# A minibinder for a MarR-type helix-turn-helix domain

A lone arginine projects from a loop at the edge of this site, beside a surface where serines mingle with hydrophobic side chains. The target is an HTH marR-type domain-containing protein from Eubacteriales, and the sequence shown may be just one domain of it. All structures and binding effects described here are computed, and none has been measured.

Target sequence: MSEIKHIGRKINILSHKIKRRIGKVSLEYGISSMQAKILGYIFHQAPKRDIFQKTIEEEFDIRRSSVTSVLSLMEKNGLIERVSVCEDARLKKIILTDKGIEVHKSVYKEIEIVESIIYDSLSKEELELFSEILERLSKKIAD

Starting binder, 63 residues: SGDLSEEYQEKKQEFLDLAEEVLSSKGLDKNKLIAKAEDVFFEMVPEAQDELEKLLEKLVKSV

This is the structural model for those sequences.
Amino acid sequence: MSEIKHIGRKINILSHKIKRRIGKVSLEYGISSMQAKILGYIFHQAPKRDIFQKTIEEEFDIRRSSVTSVLSLMEKNGLIERVSVCEDARLKKIILTDKGIEVHKSVYKEIEIVESIIYDSLSKEELELFSEILERLSKKIAD
Amino acid sequence: SGDLSEEYQEKKQEFLDLAEEVLSSKGLDKNKLIAKAEDVFFEMVPEAQDELEKLLEKLVKSV
């Protein structure tokens, strides 16, 4: 065993710090991390295509009942709306409200701050190597 | 290992404690409590999510 130990634990600790920082902003708006992820997904994808509940189920690989619960809460909190597509009242796409867009932008701003801290803390060479290493490890561990 | 089993039980108990707090809450902080409970729910292993899915539905309906 090399003298360099506990790499997996160090990665987990860093990940937790990032998640806590971003999650603090989400919580100030009374939303979970999953709700924040769904807001971002809709914000970036809605200009390209209509988003339905099944779209979200498939993107996040989450069971239908859990997605139903999360979306219901987001709708009750005024973050999303369901609107009929054409004349088919049973087919409803999901769109962001103005409040949903505002919340997403606030959370995304914190993500950019975290990225800026990382970019300011490392050289370009270190960043390029680190990104490649992370991708390589991710592929190996996923199997 | 036993450490993973203990972490699993702690996460499940954390969700149950938050769920009880949500259901007994009559205050304005209910949305934040539910958001915390959702975070814990999605951090649990799939088996625990399956077991507690109906409780999550109940929390959402309480709003």

The binder meets the target mainly with its helices 2 and 3. Each trial makes one mutation in the binder and compares the result with the running best, which at first is the starting design.

## Helix 2 and the near end of helix 3

Trial 1: What does Lys36 to Leu do in helix 2?

Prediction: The variant ranks far worse. Lys36 rests against the target's Leu27, but with leucine no reliable complex is modelled. Pairing two leucines looks natural, so the lysine's longer reach or its charge may matter here.

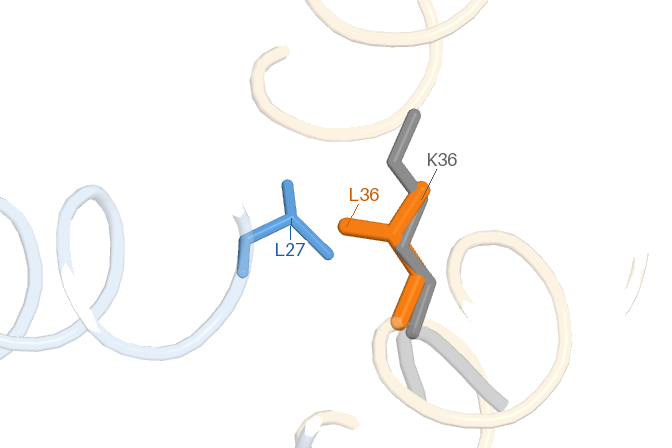
Lys36 to Leu beside target Leu27, with the old side chain in gray, the new one in orange and target residues in blue. These views use one predicted model apiece and draw its polar contacts as dashes; only those that persist from model to model count as bonds in the text.

Trial 2: How does Gln49 to Tyr fare in helix 3?

Prediction: The mutation is predicted to be strongly deleterious. Gln49 hydrogen bonds to the target's Arg63, whereas the tyrosine variant finds no convincing position on the target. A rigid ring may be unable to meet the arginine as the flexible amide does.

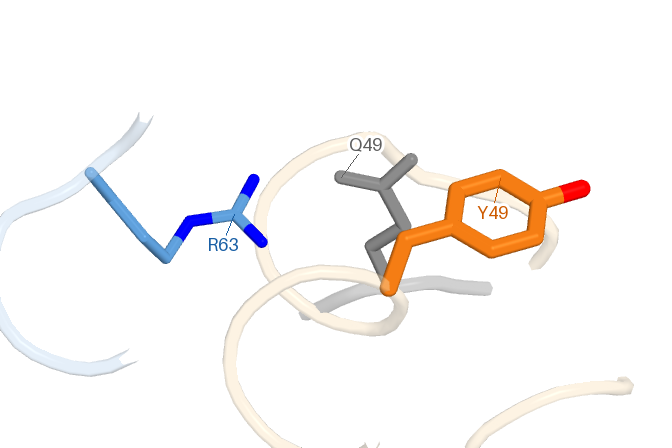
Gln49 to Tyr near target Arg63, with the variant laid onto the earlier design's pose.

Trial 3: What follows from Phe42 to Met in helix 2?

Prediction: Predicted affinity falls sharply. Phe42 nestles among the target's Met34, Ile62, Ser66 and Val70, a largely hydrophobic patch. Methionine is also hydrophobic, yet its binding mode is uncertain, suggesting that the patch favors the broad, flat shape of a ring.

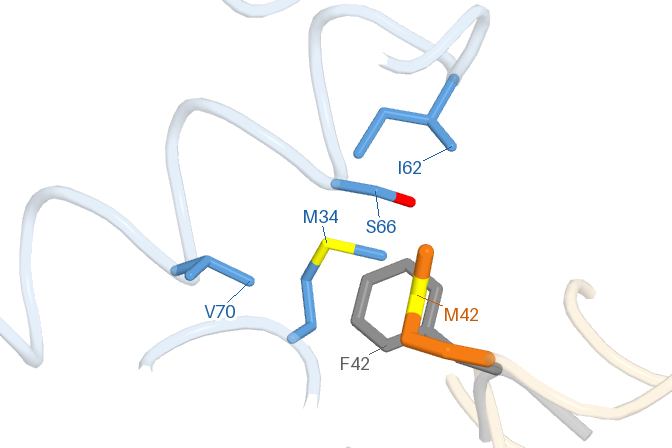
Phe42 to Met with target Met34, Ile62, Ser66 and Val70.

Trial 4: What is the effect of Ala35 to Phe, also in helix 2?

Prediction: The design underperforms badly in silico. Ala35 lies against Ile31 and Ser32 in a target loop, and with phenylalanine the complex cannot be modelled reliably. A space that suits a methyl group probably has no room for a ring.

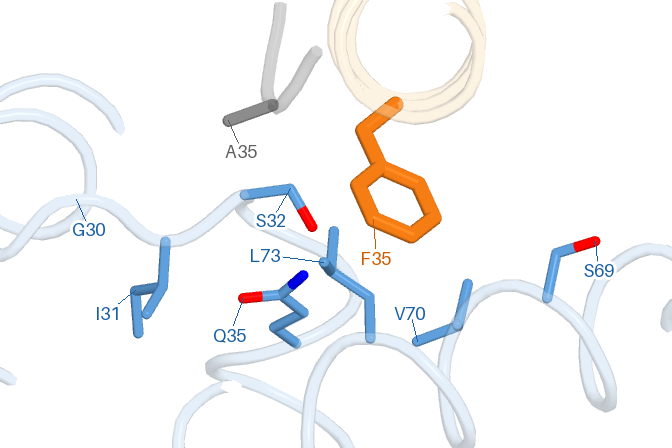
Ala35 to Phe amid target residues including Ile31, Ser32, Gln35, Val70 and Leu73.

Trial 5: How does Phe42 to Tyr compare?

Prediction: Predicted binding is much weaker. The contacts with the target's Met34, Ile62, Ser66 and Val70 give way to an uncertain arrangement. Tyrosine adds only a hydroxyl, which may crowd the patch or lack a hydrogen-bonding partner there. The starting design remains the running best.

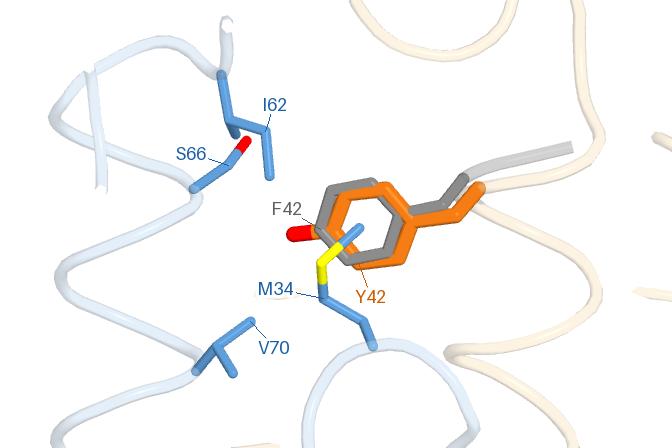
Phe42 to Tyr with target Met34, Ile62, Ser66 and Val70.

## The polar contacts of helix 2

Trial 6: What happens with Asn31 to Tyr?

Prediction: The variant ranks far better and becomes the running best. Asn31 makes a hydrogen bond to the target's Asn77. Tyrosine instead lies across the target's Leu73, Lys76 and Asn77 and hydrogen bonds to the backbone of Lys76. The gain plausibly comes from combining a broad nonpolar surface with a polar tip. Elsewhere, the binder's Glu38 gains contact with target Val70, while its Lys32 leaves target Leu27.

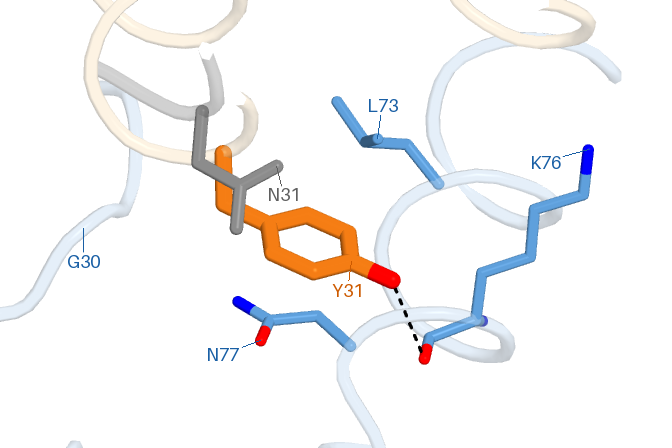
Asn31 to Tyr with target Gly30, Leu73, Lys76 and Asn77.

Trial 7: What does Asp39 to Asn do?

Prediction: The mutation is predicted to be beneficial. Asp39 touches the target's Ser32 and hydrogen bonds to both the backbone and the side chain of its Ser33. Asparagine keeps these contacts except the side-chain bond, and the binder's Lys32 returns to target Leu27. A neutral amide may cost less to shield from water than a carboxylate. The running best now carries Tyr31 and Asn39.

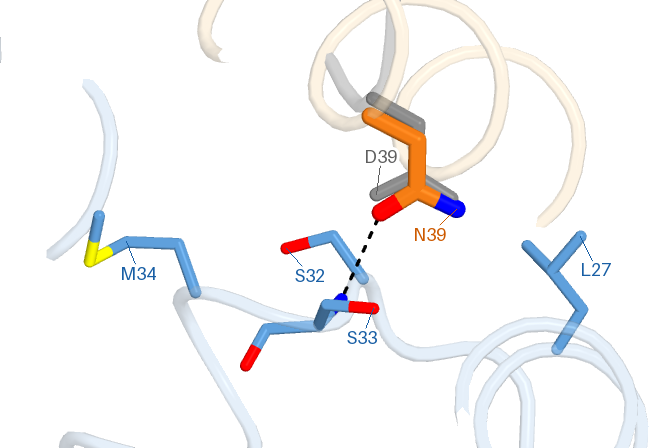
Asp39 to Asn with target Leu27, Ser32, Ser33 and Met34.

## The connecting loop and the far end of helix 3

Trial 8: What comes of Val45 to Pro, in the loop between helices 2 and 3?

Prediction: The mutation is predicted to be neutral and is not kept. Neither residue makes lasting contact with the target, and the loop seems to accept proline's restricted backbone. A salt bridge that the running best makes between binder Glu53 and target Arg63 disappears without evident cost.

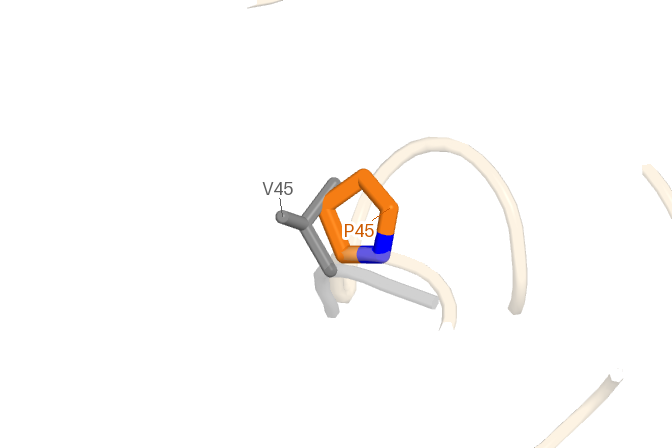
Val45 to Pro, with no target residue close enough to be drawn.

Trial 9: How does Lys61 to Phe perform in helix 3?

Prediction: Predicted affinity drops steeply. Lys61 only grazes the target's Lys76, yet the phenylalanine variant has no dependable placement on the target. So faint a contact does not explain so large a loss.

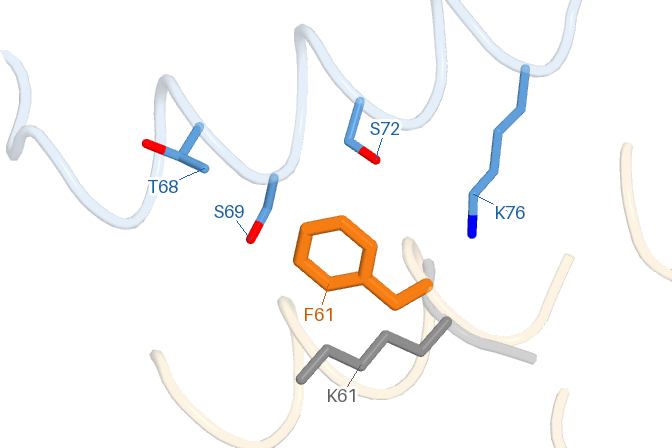
Lys61 to Phe near target Thr68, Ser69, Ser72 and Lys76, with the variant laid onto the earlier design's pose.

## Along the face of helix 2

Trial 10: What is the result of Tyr31 to Met?

Prediction: The design underperforms the running best in silico. Methionine still touches the target's Leu73 and Asn77, but gives up both the packing against Lys76 and the hydrogen bond to its backbone. The binder's Glu53 settles against target Ser65. A flexible hydrophobic chain appears to do only part of tyrosine's job.

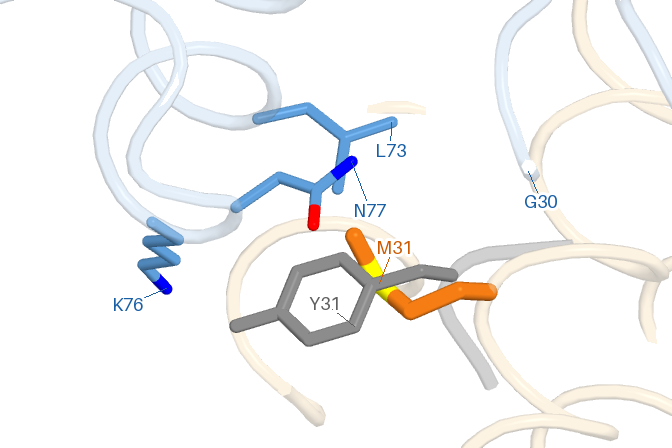
Tyr31 to Met with target Gly30, Leu73, Lys76 and Asn77.

Trial 11: What does Phe42 to Tyr do with Tyr31 and Asn39 in place?

Prediction: The variant ranks worse. This time the complex can be modelled: tyrosine keeps the target's Met34, Ser66 and Val70 but loses Ile62, and the binder's Leu56 parts from target Ser69. The hydroxyl may displace the ring. The penalty is milder than in trial 5, perhaps because the improved interface holds the binder in position.

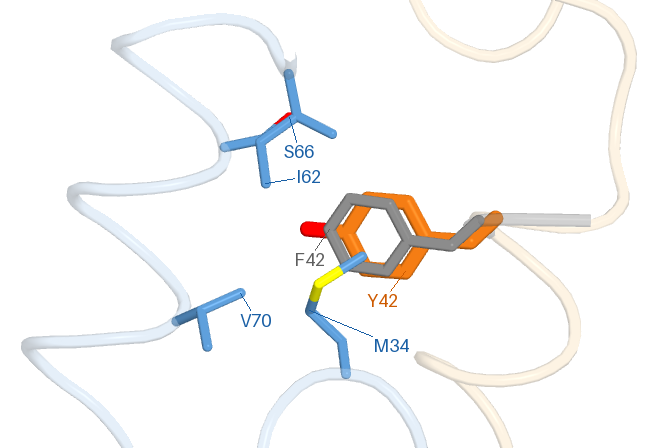
Phe42 to Tyr in the updated binder, with target Met34, Ile62, Ser66 and Val70.

Trial 12: What about the neighboring position, with Phe41 to Val?

Prediction: Predicted binding is far weaker. Phe41 just brushes the target's Ser66, and valine makes no steady contact, but changes spread across the interface. The binder's Tyr31 trades packing against target Lys76 for Gly30, its Lys32 moves from target Leu27 to Glu28, and its Glu53 switches a hydrogen bond from target Ser65 to Ser66. Phe41 may therefore brace the binder's own helices, a task ill suited to the smaller, β-branched valine.

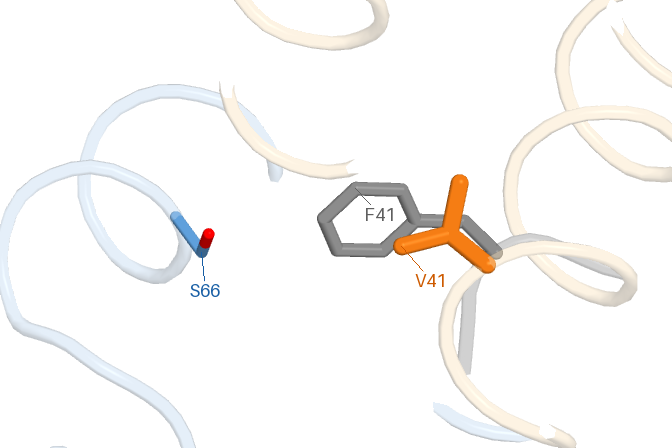
Phe41 to Val near target Ser66.

Trial 13: How does Tyr31 to Ala fare?

Prediction: The mutation is predicted to be highly deleterious. Alanine gives up the contacts with the target's Leu73, Lys76 and Asn77, including the backbone hydrogen bond, and merely skims Gly30. Taken with asparagine and methionine, this suggests that the position rewards both covering that surface and bonding to its backbone.

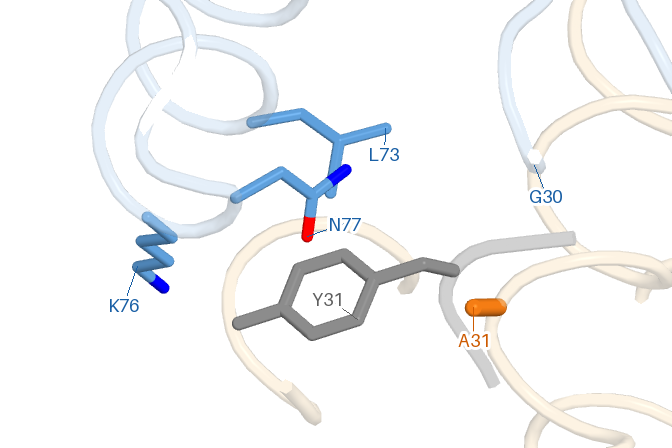
Tyr31 to Ala with target Gly30, Leu73, Lys76 and Asn77.

Trial 14: What follows from Lys36 to Trp?

Prediction: The variant ranks much worse. Lysine's contact with the target's Leu27 is replaced by a complex too uncertain to interpret. Leucine and tryptophan differ greatly in size but both lack charge and are less flexible, so lysine's slender chain and water-friendly tip may be what suits this spot.

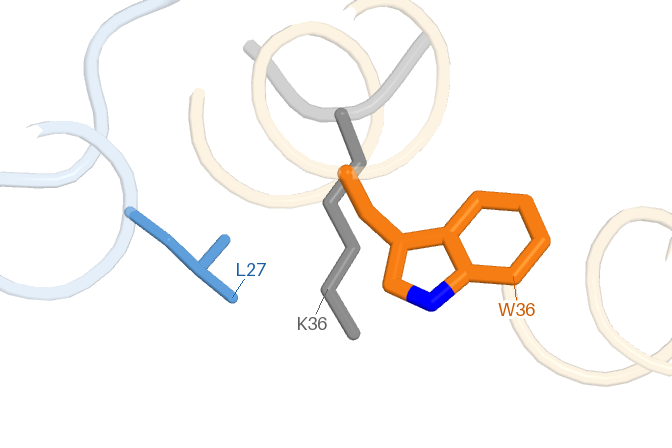
Lys36 to Trp beside target Leu27.

Trial 15: What is the effect of Glu38 to His?

Prediction: Predicted affinity falls a long way. Glu38 lies against the target's Ser32 and hydrogen bonds to both Ser32 and Gln35. Histidine keeps the Gln35 bond and touches Ser32, Val70 and Leu73, but loses the Ser32 bond. The binder's Lys32 also leaves target Leu27, its Phe42 leaves target Ile62, and its Glu53 loses the salt bridge to target Arg63 while settling against Ser65. The ring seems a poor substitute for a carboxylate that serves both polar partners.

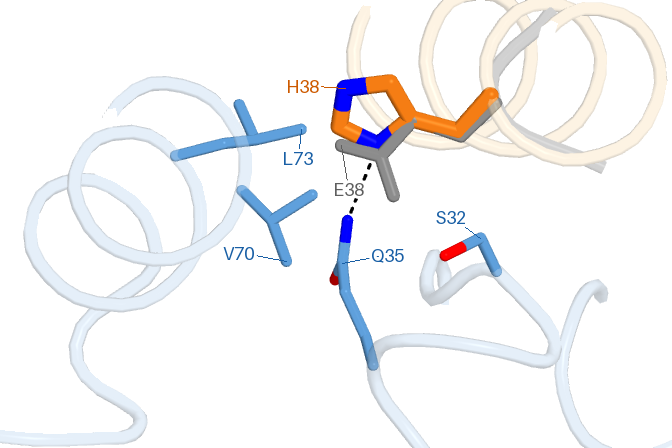
Glu38 to His with target Ser32, Gln35, Val70 and Leu73.

## The acidic side chains of helices 3 and 2

Trial 16: What happens with Asp50 to Phe in helix 3?

Prediction: Predicted binding is about the same, so the running best stands. Asp50 forms a salt bridge with the target's Arg63, whereas phenylalanine leans against that arginine. The binder's Glu53 loses its hydrogen bond to target Ser65. Aromatic rings can pair well with arginine, which may offset the lost charge pair.

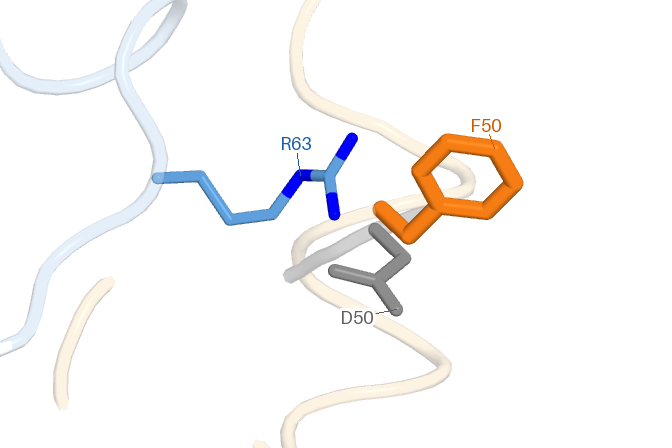
Asp50 to Phe beside target Arg63.

Trial 17: How does Asp50 to His compare?

Prediction: The variant performs on a par with the running best in silico and is not carried forward. Histidine replaces the salt bridge with packing and a hydrogen bond to the target's Arg63. The binder's Glu53 touches target Ser65 but no longer hydrogen bonds to it. The arginine appears to accept quite different partners at this position.

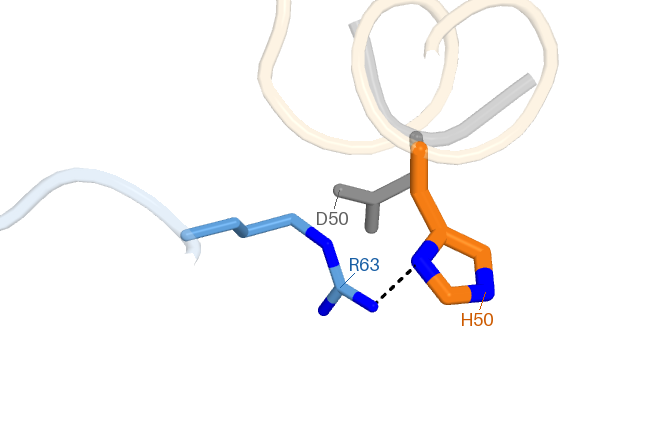
Asp50 to His beside target Arg63.

Trial 18: What does Glu57 to Arg do in helix 3?

Prediction: Predicted affinity is essentially unchanged, and the mutation is not kept. Both side chains only skirt the target's Ser69, so the reversed charge probably faces mostly water. As in trial 8, the binder's Glu53 loses its salt bridge to target Arg63 with no clear penalty.

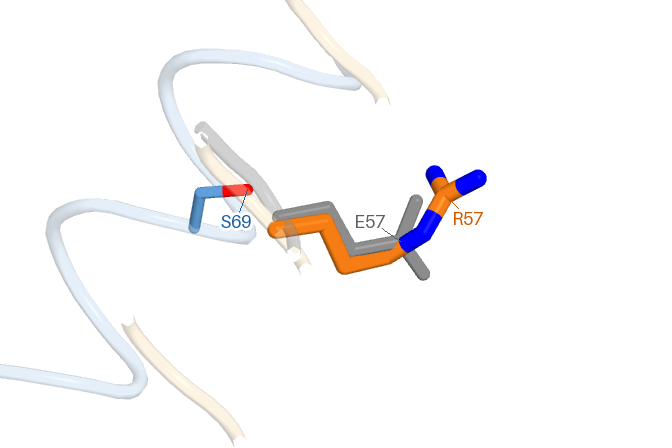
Glu57 to Arg near target Ser69.

Trial 19: What comes of Glu38 to Arg in helix 2?

Prediction: The design underperforms by a wide margin in silico. Glutamate's hydrogen bonds to the target's Ser32 and Gln35 give way to a complex that cannot be placed reliably. Arginine is longer, positively charged and a hydrogen-bond donor. Together with the histidine result, this suggests that the spot favors glutamate's shape and its accepting oxygens.

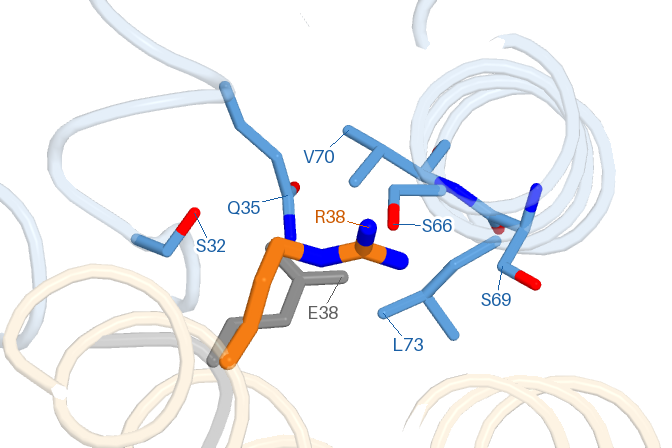
Glu38 to Arg near target residues including Ser32, Gln35, Val70 and Leu73, with the variant laid onto the earlier design's pose.

## The whole interface

The overall best is the design from trial 7, carrying Asn31 to Tyr and Asp39 to Asn. It ranks far better than the starting design, and its interface is predicted with confidence.

Final binder: SGDLSEEYQEKKQEFLDLAEEVLSSKGLDKYKLIAKAENVFFEMVPEAQDELEKLLEKLVKSV

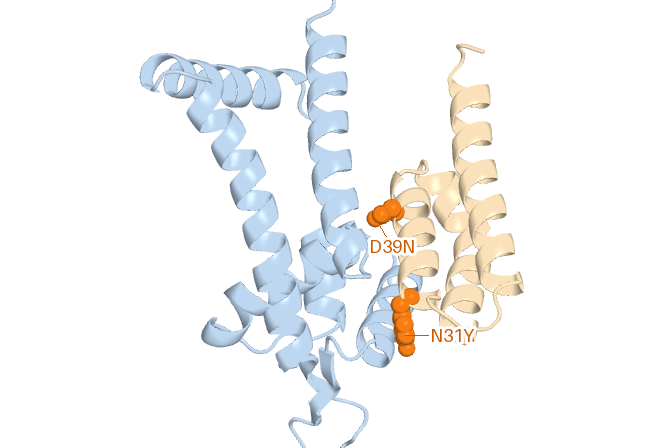
The whole final complex, with the target in pale blue, the binder in pale orange and the side chains that differ from the start as orange spheres.

## What this target wants from a binder

The predictions place much of the interface on binder helix 2. They favor tyrosine at position 31, covering target Leu73, Lys76 and Asn77 and bonding to the backbone, and phenylalanine at 42, against target Met34, Ile62, Ser66 and Val70. Between these, they favor small alanine at 35, glutamate at 38 for target Ser32 and Gln35, and neutral asparagine at 39 for the backbone of target Ser33.

The predictions also favor keeping the binder's Lys36, Phe41, Gln49 and Lys61, although Phe41 and Lys61 hardly meet the target and Gln49 was tested only in the starting design. Binder positions 45, 50 and 57 tolerate the substitutions tried. The binder's Ile34, Leu56 and Val60 add packing around target Ser69 and Leu73, but were not varied.

The changes to avoid, by these predictions, are a smaller side chain at 31 or 41, a bulky ring at 35, leucine or tryptophan at 36, histidine or arginine at 38, methionine or tyrosine at 42, and the aromatic replacements tried at 49 and 61.